# Fitting a helical minibinder to Msr8512

How does a small protein cover an oily patch of helix while accommodating the charged and polar groups in and around it? Burying hydrocarbon releases ordered water, but taking water away from a charge is costly. This is the problem posed by a site on the Msr8512 protein of *Mesorhizobium*.

The target sequence: MTDSMLPILRQLHDADGDRARADILLRMPDAVVMTFHPVIDAACHRAGFEAGANFLAVRVSLSLAVRDGKGQPPAELAIVAEQFRIGMAEFSAGAS

The starting design, an 85-residue minibinder: MSLFEKLKEAFSKGFKEILEVYEEFVKETEEFFEDEELKKELEQGLKVMKSIAQILEKSKNPEFYEVMLKVLIRYFKDLEEKVFS

In silico complex, binder last:
Amino acid sequence: MTDSMLPILRQLHDADGDRARADILLRMPDAVVMTFHPVIDAACHRAGFEAGANFLAVRVSLSLAVRDGKGQPPAELAIVAEQFRIGMAEFSAGAS
Amino acid sequence: MSLFEKLKEAFSKGFKEILEVYEEFVKETEEFFEDEELKKELEQGLKVMKSIAQILEKSKNPEFYEVMLKVLIRYFKDLEEKVFS
């Protein structure tokens, strides 16, 4: 009868501002994202952080995509996800 | 006028205008270049732009929108340098 919420999910819930939320989302391991994406999505929407929800959706889509014969995701989705990652990182840092 | 400069002018008008500039660029350069790898990179760039535009039409966060426009302009500047190097 221990902590019922992972520390990183608690951090997201308690975050003050969208830049902090962005930083936390960037740090989430893939296993946490795939297991808890409905909870993470709800947290983003509750905070009014639609950019975070969009980033999450792209990240989930990349993880679910069927790999090719070399084990690679679809190139277009991988590039899209990378641009959203760069954008989220710059947003969290306050760069414009 | 370079692709980069055309994209900067379209920046203030939004992703739809940026898409139109890039589509025209792809058409013009595909007919000029015989390099199949370069053609594939241009077509991939178009698909990437369309996907991002669709996602960002759902976003209401103007600050993140501005960051993503900057990121995309940088991505296409790098692609332009590949095309004309």

Every structure here is computed, and every outcome reflects how a structure prediction model rates a variant's interface, with nothing measured. The binder meets the target through helix 3, helix 4 and the loop between them. Each round mutates the running best and is judged against it.

## The central patch

What happens if the binder takes Ile52 to Gln in helix 3 and Glu63 to Ala in helix 4? The pair is predicted to be strongly deleterious. Ile52 rests against the target's Val80, Gln83 and Phe84, while Glu63 forms a salt bridge with Arg19 and touches Phe91. The variant cannot be placed reliably. A polar amide in an oily patch and a lost charge pair are both plausible causes.

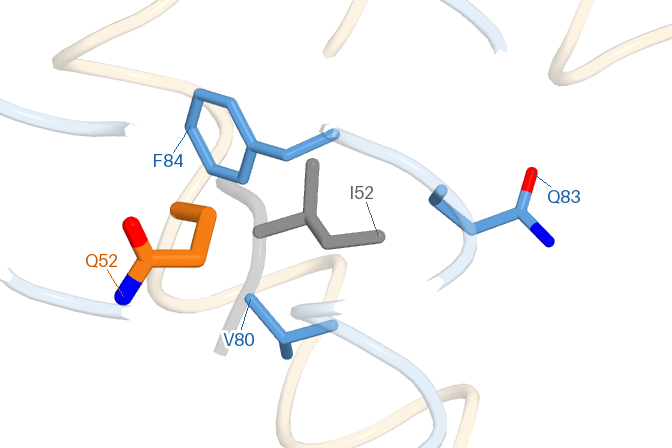
Ile52 to Gln beside target Val80, Gln83 and Phe84, with the old side chain gray, the new one orange and the target blue. These views use one predicted model apiece and draw its polar contacts as dashes; the text goes by what most predictions agree on, which may be fewer bonds.

What about Ser59 to Asp in the loop, with Phe64 to Ala in helix 4? This is computed to be highly unfavorable, and no dependable complex emerges. Phe64 spans the target's Ala51, Phe84, Gly87, Met88 and Phe91, far more than a methyl group can cover. Ser59 only grazes the target, but an aspartate there might repel its Glu50.

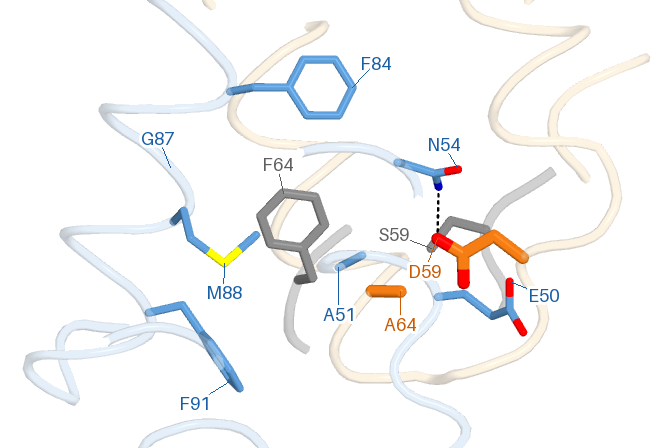
Phe64 to Ala and Ser59 to Asp, with target Glu50, Phe84, Met88 and Phe91.

## Around the target's Glu90

How do Lys70 to Arg and Phe76 to Leu, both in helix 4, fare? They are predicted to be beneficial, and the variant becomes the running best. Lys70 leans on the target's Ser96, whereas arginine makes a salt bridge with Glu90. Position 76 has no lasting target contact either way, and the binder's Lys47 loses its bridge to target Glu76. The new charge pair may help, but so might altered packing within the binder.

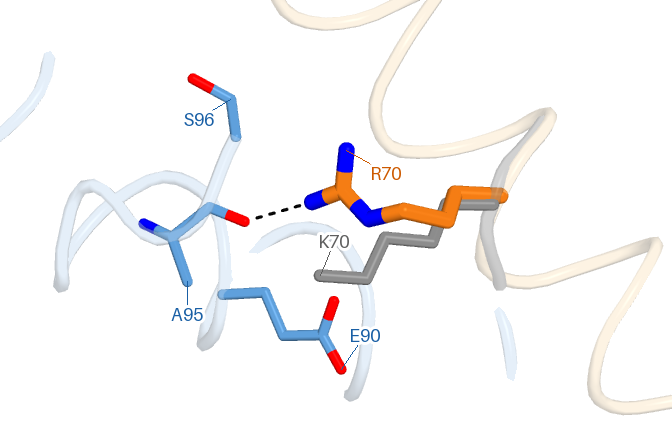
Lys70 to Arg, with target Glu90, Ala95 and Ser96.

One turn along, what does Arg74 to Tyr do? This single mutation is computed to be very unfavorable. Arg74 pairs with the target's Glu90, and with tyrosine the binder has no convincing placement. A neutral ring presumably cannot replace a positive charge facing that carboxylate, even with Arg70 nearby.

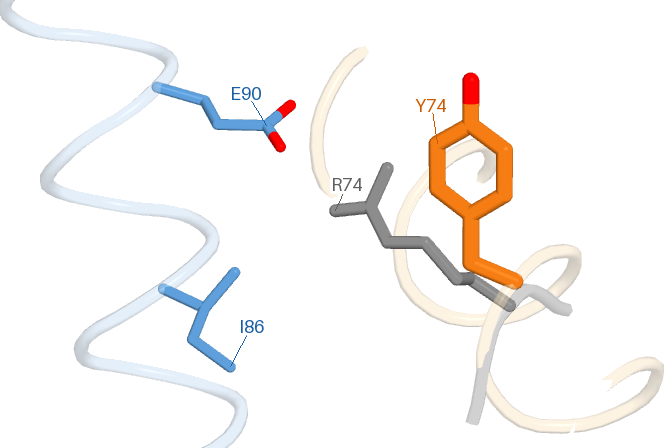
Arg74 to Tyr, with target Ile86 and Glu90.

## Along the two helices and their loop

What follows from Gln44 to Leu in helix 3 and Val71 to Ala in helix 4? The combination is predicted to be deleterious. Leucine extends position 44's reach from the target's Ile79 to Ala75 and Glu76 as well. Alanine, however, scarcely reaches target Gln83 and Ile86, against which valine sits. That loss may outweigh the added contact.

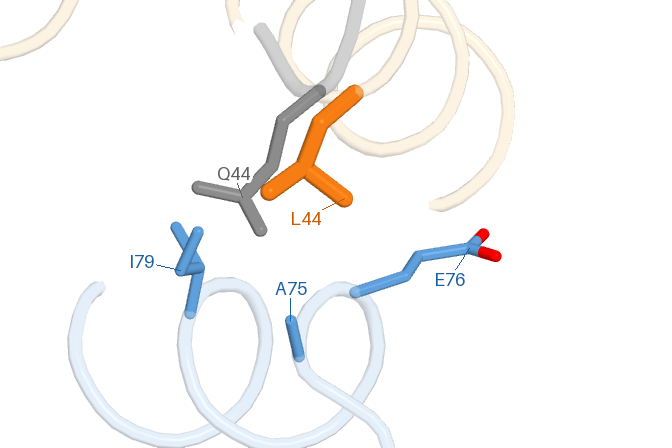
Gln44 to Leu, with target Ala75, Glu76 and Ile79.

And Lys60 to Leu, in the loop? It is predicted to be neutral, so lysine stays. Lysine lies against the target's Glu50 and leucine only brushes it, suggesting that this side-chain contact contributes little.

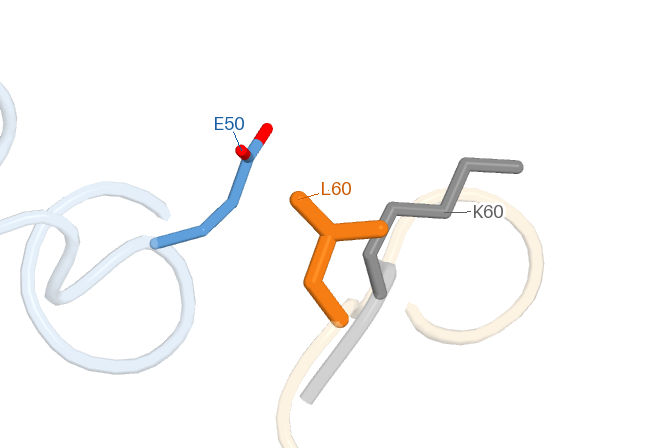
Lys60 to Leu beside target Glu50.

What if helix 4 takes Val71 to Glu and Tyr75 to Ala? The result is computed to be strongly unfavorable, with the binder's position left uncertain. The original residues together cover the target's Ile79, Gln83 and Ile86. Putting a carboxylate beside isoleucine and removing a broad ring could each spoil that cover.

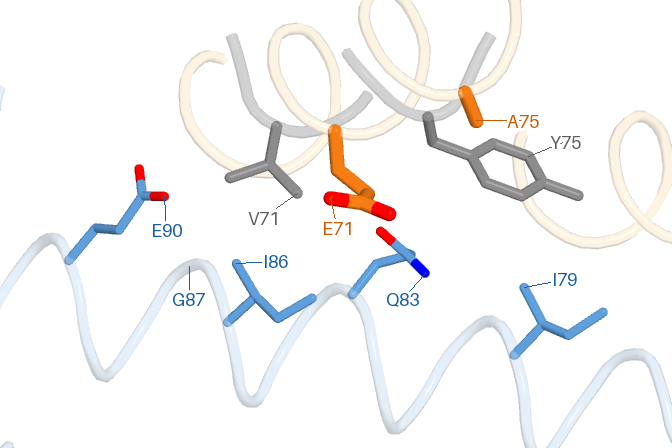
Val71 to Glu and Tyr75 to Ala, overlaid on the earlier pose, with target Ile79, Gln83 and Ile86.

Where do Ser51 to Gln in helix 3 and Arg70 to Lys in helix 4 lead? Together they are predicted to be neutral, and neither is kept. Glutamine settles against the target's Val80, which serine hardly reaches, while lysine gives up the bridge to Glu90. The effects may cancel, or both may be small.

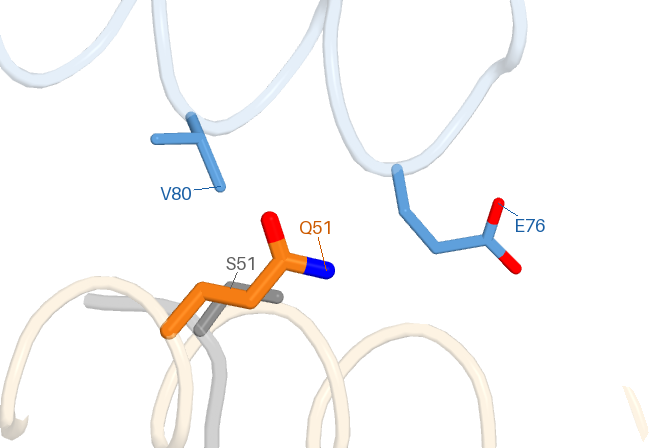
Ser51 to Gln, with target Glu76 and Val80.

How does helix 4 respond to Arg70 to Tyr with Tyr75 to Gln? This round is predicted to be severely deleterious and yields no trustworthy arrangement. It removes both a charge facing the target's Glu90 and the ring lying on Ile79 and Gln83. The previous round tolerates losing that bridge, so suspicion falls on position 75, although a bulky Tyr70 could also interfere.

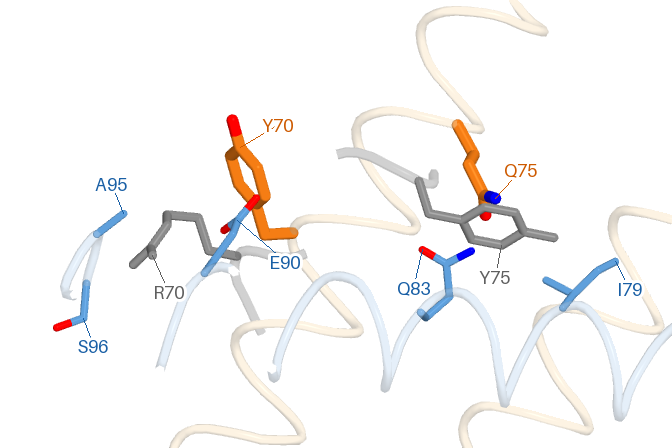
Tyr75 to Gln and Arg70 to Tyr, overlaid on the earlier pose, with target Ile79, Gln83 and Glu90.

## The edges of helix 3's contact face

What comes of Lys58 to Ser, at the end of helix 3? It is computed to be favorable and is carried forward. Lysine merely skims the target's Glu50, whereas serine makes a hydrogen bond to Asn54. Nearby packing shifts: the binder's Ser51 gains target Val80, Ile52 loses Val80 and Phe84, and Ile55 loses Asn54. A short polar side chain seems to suit this corner.

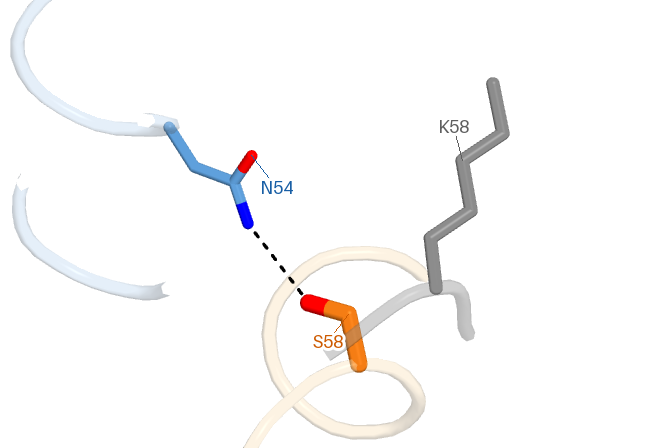
Lys58 to Ser beside target Asn54.

What of Phe32 to Lys in helix 2, paired with Gln44 to Leu in helix 3? The pair is predicted to be beneficial, and both join the running best. Position 32 has no steady target contact before or after, while leucine again adds the target's Ala75 and Glu76 to Ile79. The previous round's packing shifts reverse, and Ser58's hydrogen bond disappears. Wider nonpolar contact may explain the gain, which would implicate Ala71 in the earlier Leu44 round, but Lys32 could contribute too.

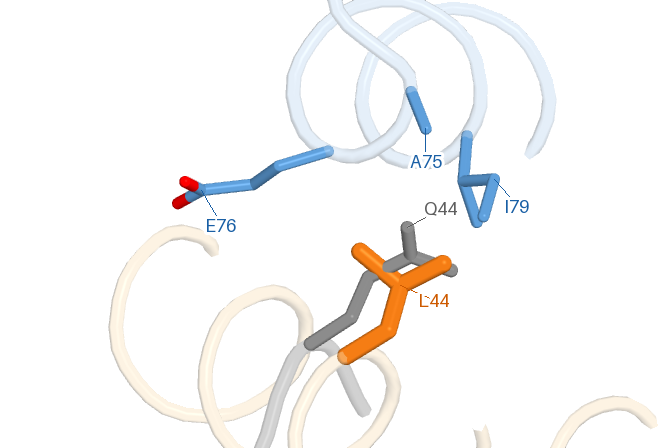
Gln44 to Leu against target Ala75, Glu76 and Ile79.

## Around the target's Gly87 and Phe91

What is the effect of Thr29 to Ala in helix 2 with Val67 to Ala in helix 4? It is computed to be unfavorable. Neither residue at position 29 holds a target contact. Val67 sits over the target's Gly87, where the absent side chain leaves room, and alanine makes only glancing contact with Gly87 and Glu90. It is probably too small for the space.

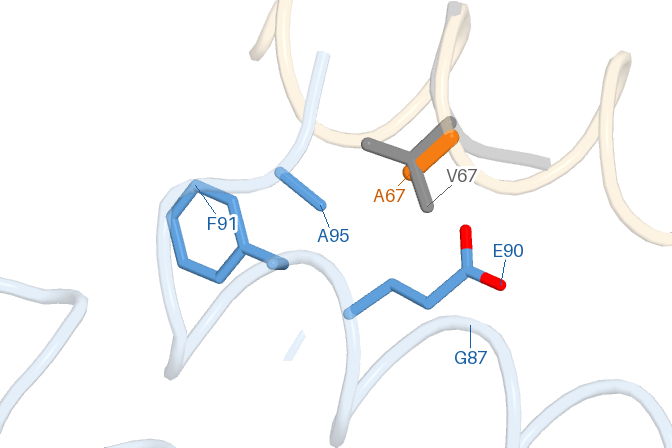
Val67 to Ala, with target Gly87, Glu90 and Phe91.

And if Val67 to Ala comes instead with Phe33 to Leu, in a loop? This too is predicted to be deleterious. Position 33 does not engage the target, and alanine again falls short of Gly87. The binder's Arg70 gains a bridge to Glu90, while its Asn61 loses a backbone hydrogen bond to Glu50. Two setbacks sharing Ala67 point toward it without isolating it.

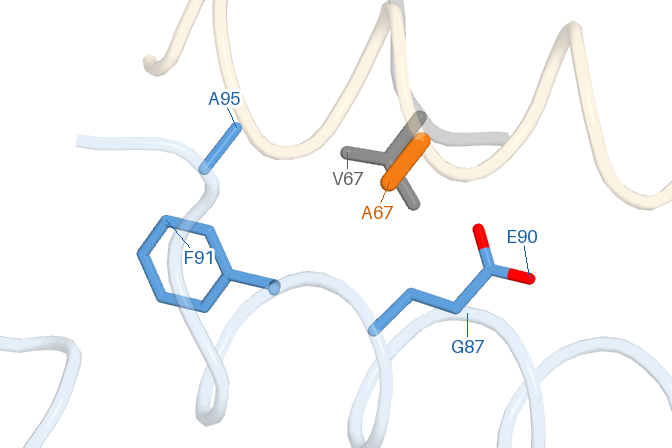
Val67 to Ala near target Gly87, Phe91 and Ala95.

What do Lys47 to Tyr in helix 3 and Glu63 to Lys in helix 4 bring? They are computed to be highly unfavorable. Tyrosine keeps position 47's contact with the target's Glu76, but the binder's Val48 and Ser51 lose theirs, and Leu56 leaves target Phe84. Lys63 loses the bridge to Arg19 and most contact with Phe91. Placing like charges together is a likely cost, though tyrosine may add its own.

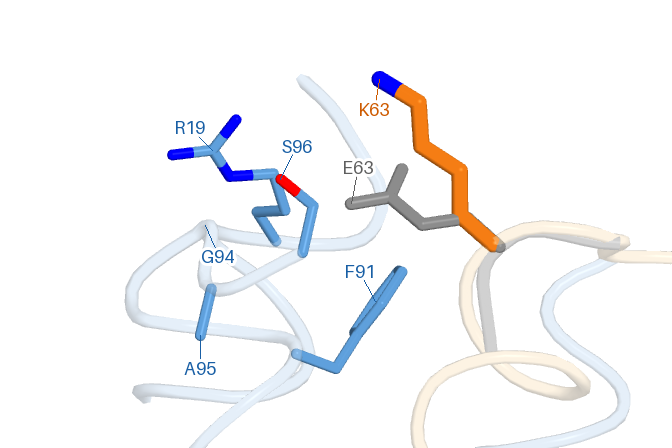
Glu63 to Lys, with target Arg19 and Phe91.

How about Val67 to Met and Leu72 to Gln, both in helix 4? The variant is predicted to be deleterious. Methionine lies on the target's Glu90 instead of Gly87, and glutamine trades leucine's packing on Gln83 for a hydrogen bond. The binder's Ile52 also loses target Phe84, and Asn61 its bond to Glu50. The new hydrogen bond apparently does not repay the disturbed fit.

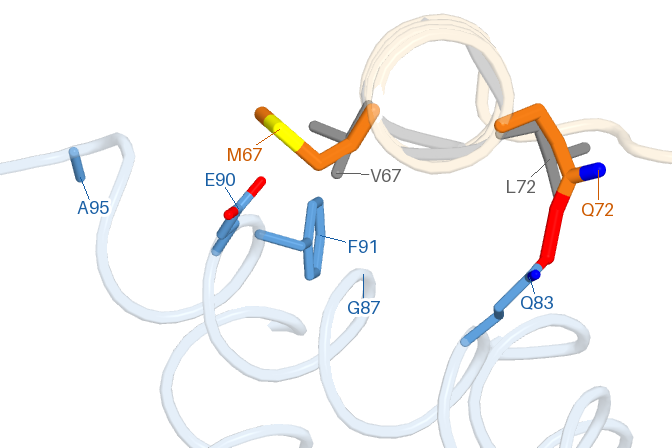
Val67 to Met and Leu72 to Gln, with target Gln83, Gly87 and Glu90.

What happens when Lys47 to Tyr accompanies Asn61 to Tyr, in the loop? The pair is computed to be strongly unfavorable. Tyr47 still touches the target's Glu76. Tyr61 keeps Phe91 and gives up the backbone bond to Glu50, but hydrogen-bonds to Asp18 and adds packing on Asp18, Phe49 and Ala51. Elsewhere, the binder's Leu72 slips off Gln83. These contacts do not readily explain so large a drop. Tyr47 appears in two large setbacks, but never alone.

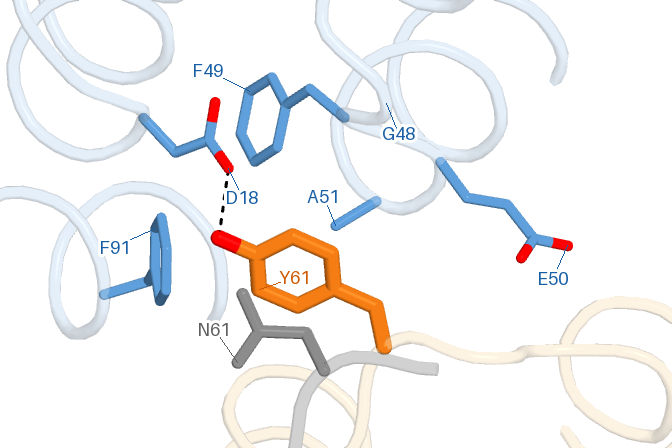
Asn61 to Tyr, with target Asp18, Phe49, Glu50, Ala51 and Phe91.

## The whole interface

The best design carries Phe32 to Lys, Gln44 to Leu, Lys58 to Ser, Lys70 to Arg and Phe76 to Leu. Its interface is confidently modelled and is computed to be far more favorable than the starting one.

Its sequence: MSLFEKLKEAFSKGFKEILEVYEEFVKETEEKFEDEELKKELELGLKVMKSIAQILESSKNPEFYEVMLRVLIRYLKDLEEKVFS

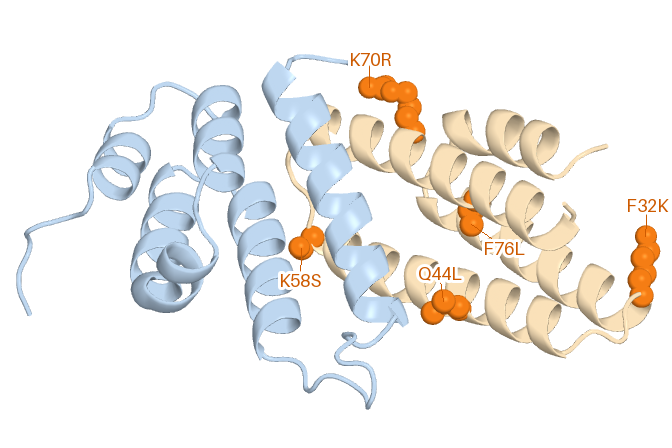
The final complex, with the target pale blue, the binder pale orange and side chains that differ from the start as orange spheres.

So what does this target want? The predictions favor a nonpolar center, with the binder's Ile52 and Phe64 around the target's Phe84, a compact Val67 over Gly87, and Val71 and an aromatic Tyr75 across Ile79, Gln83 and Ile86. At the rim they favor complementary charges, most clearly the binder's Arg74 facing Glu90, and probably its Glu63 facing Arg19. On helix 3 they favor a small polar residue at 58 and, less certainly, leucine at 44.

They disfavor shrinking the central side chains or making them polar, removing or reversing those two charges, and possibly tyrosine at 47 or 61. Most of these preferences are inferred from paired mutations, and extra contacts alone do not ensure better predicted binding.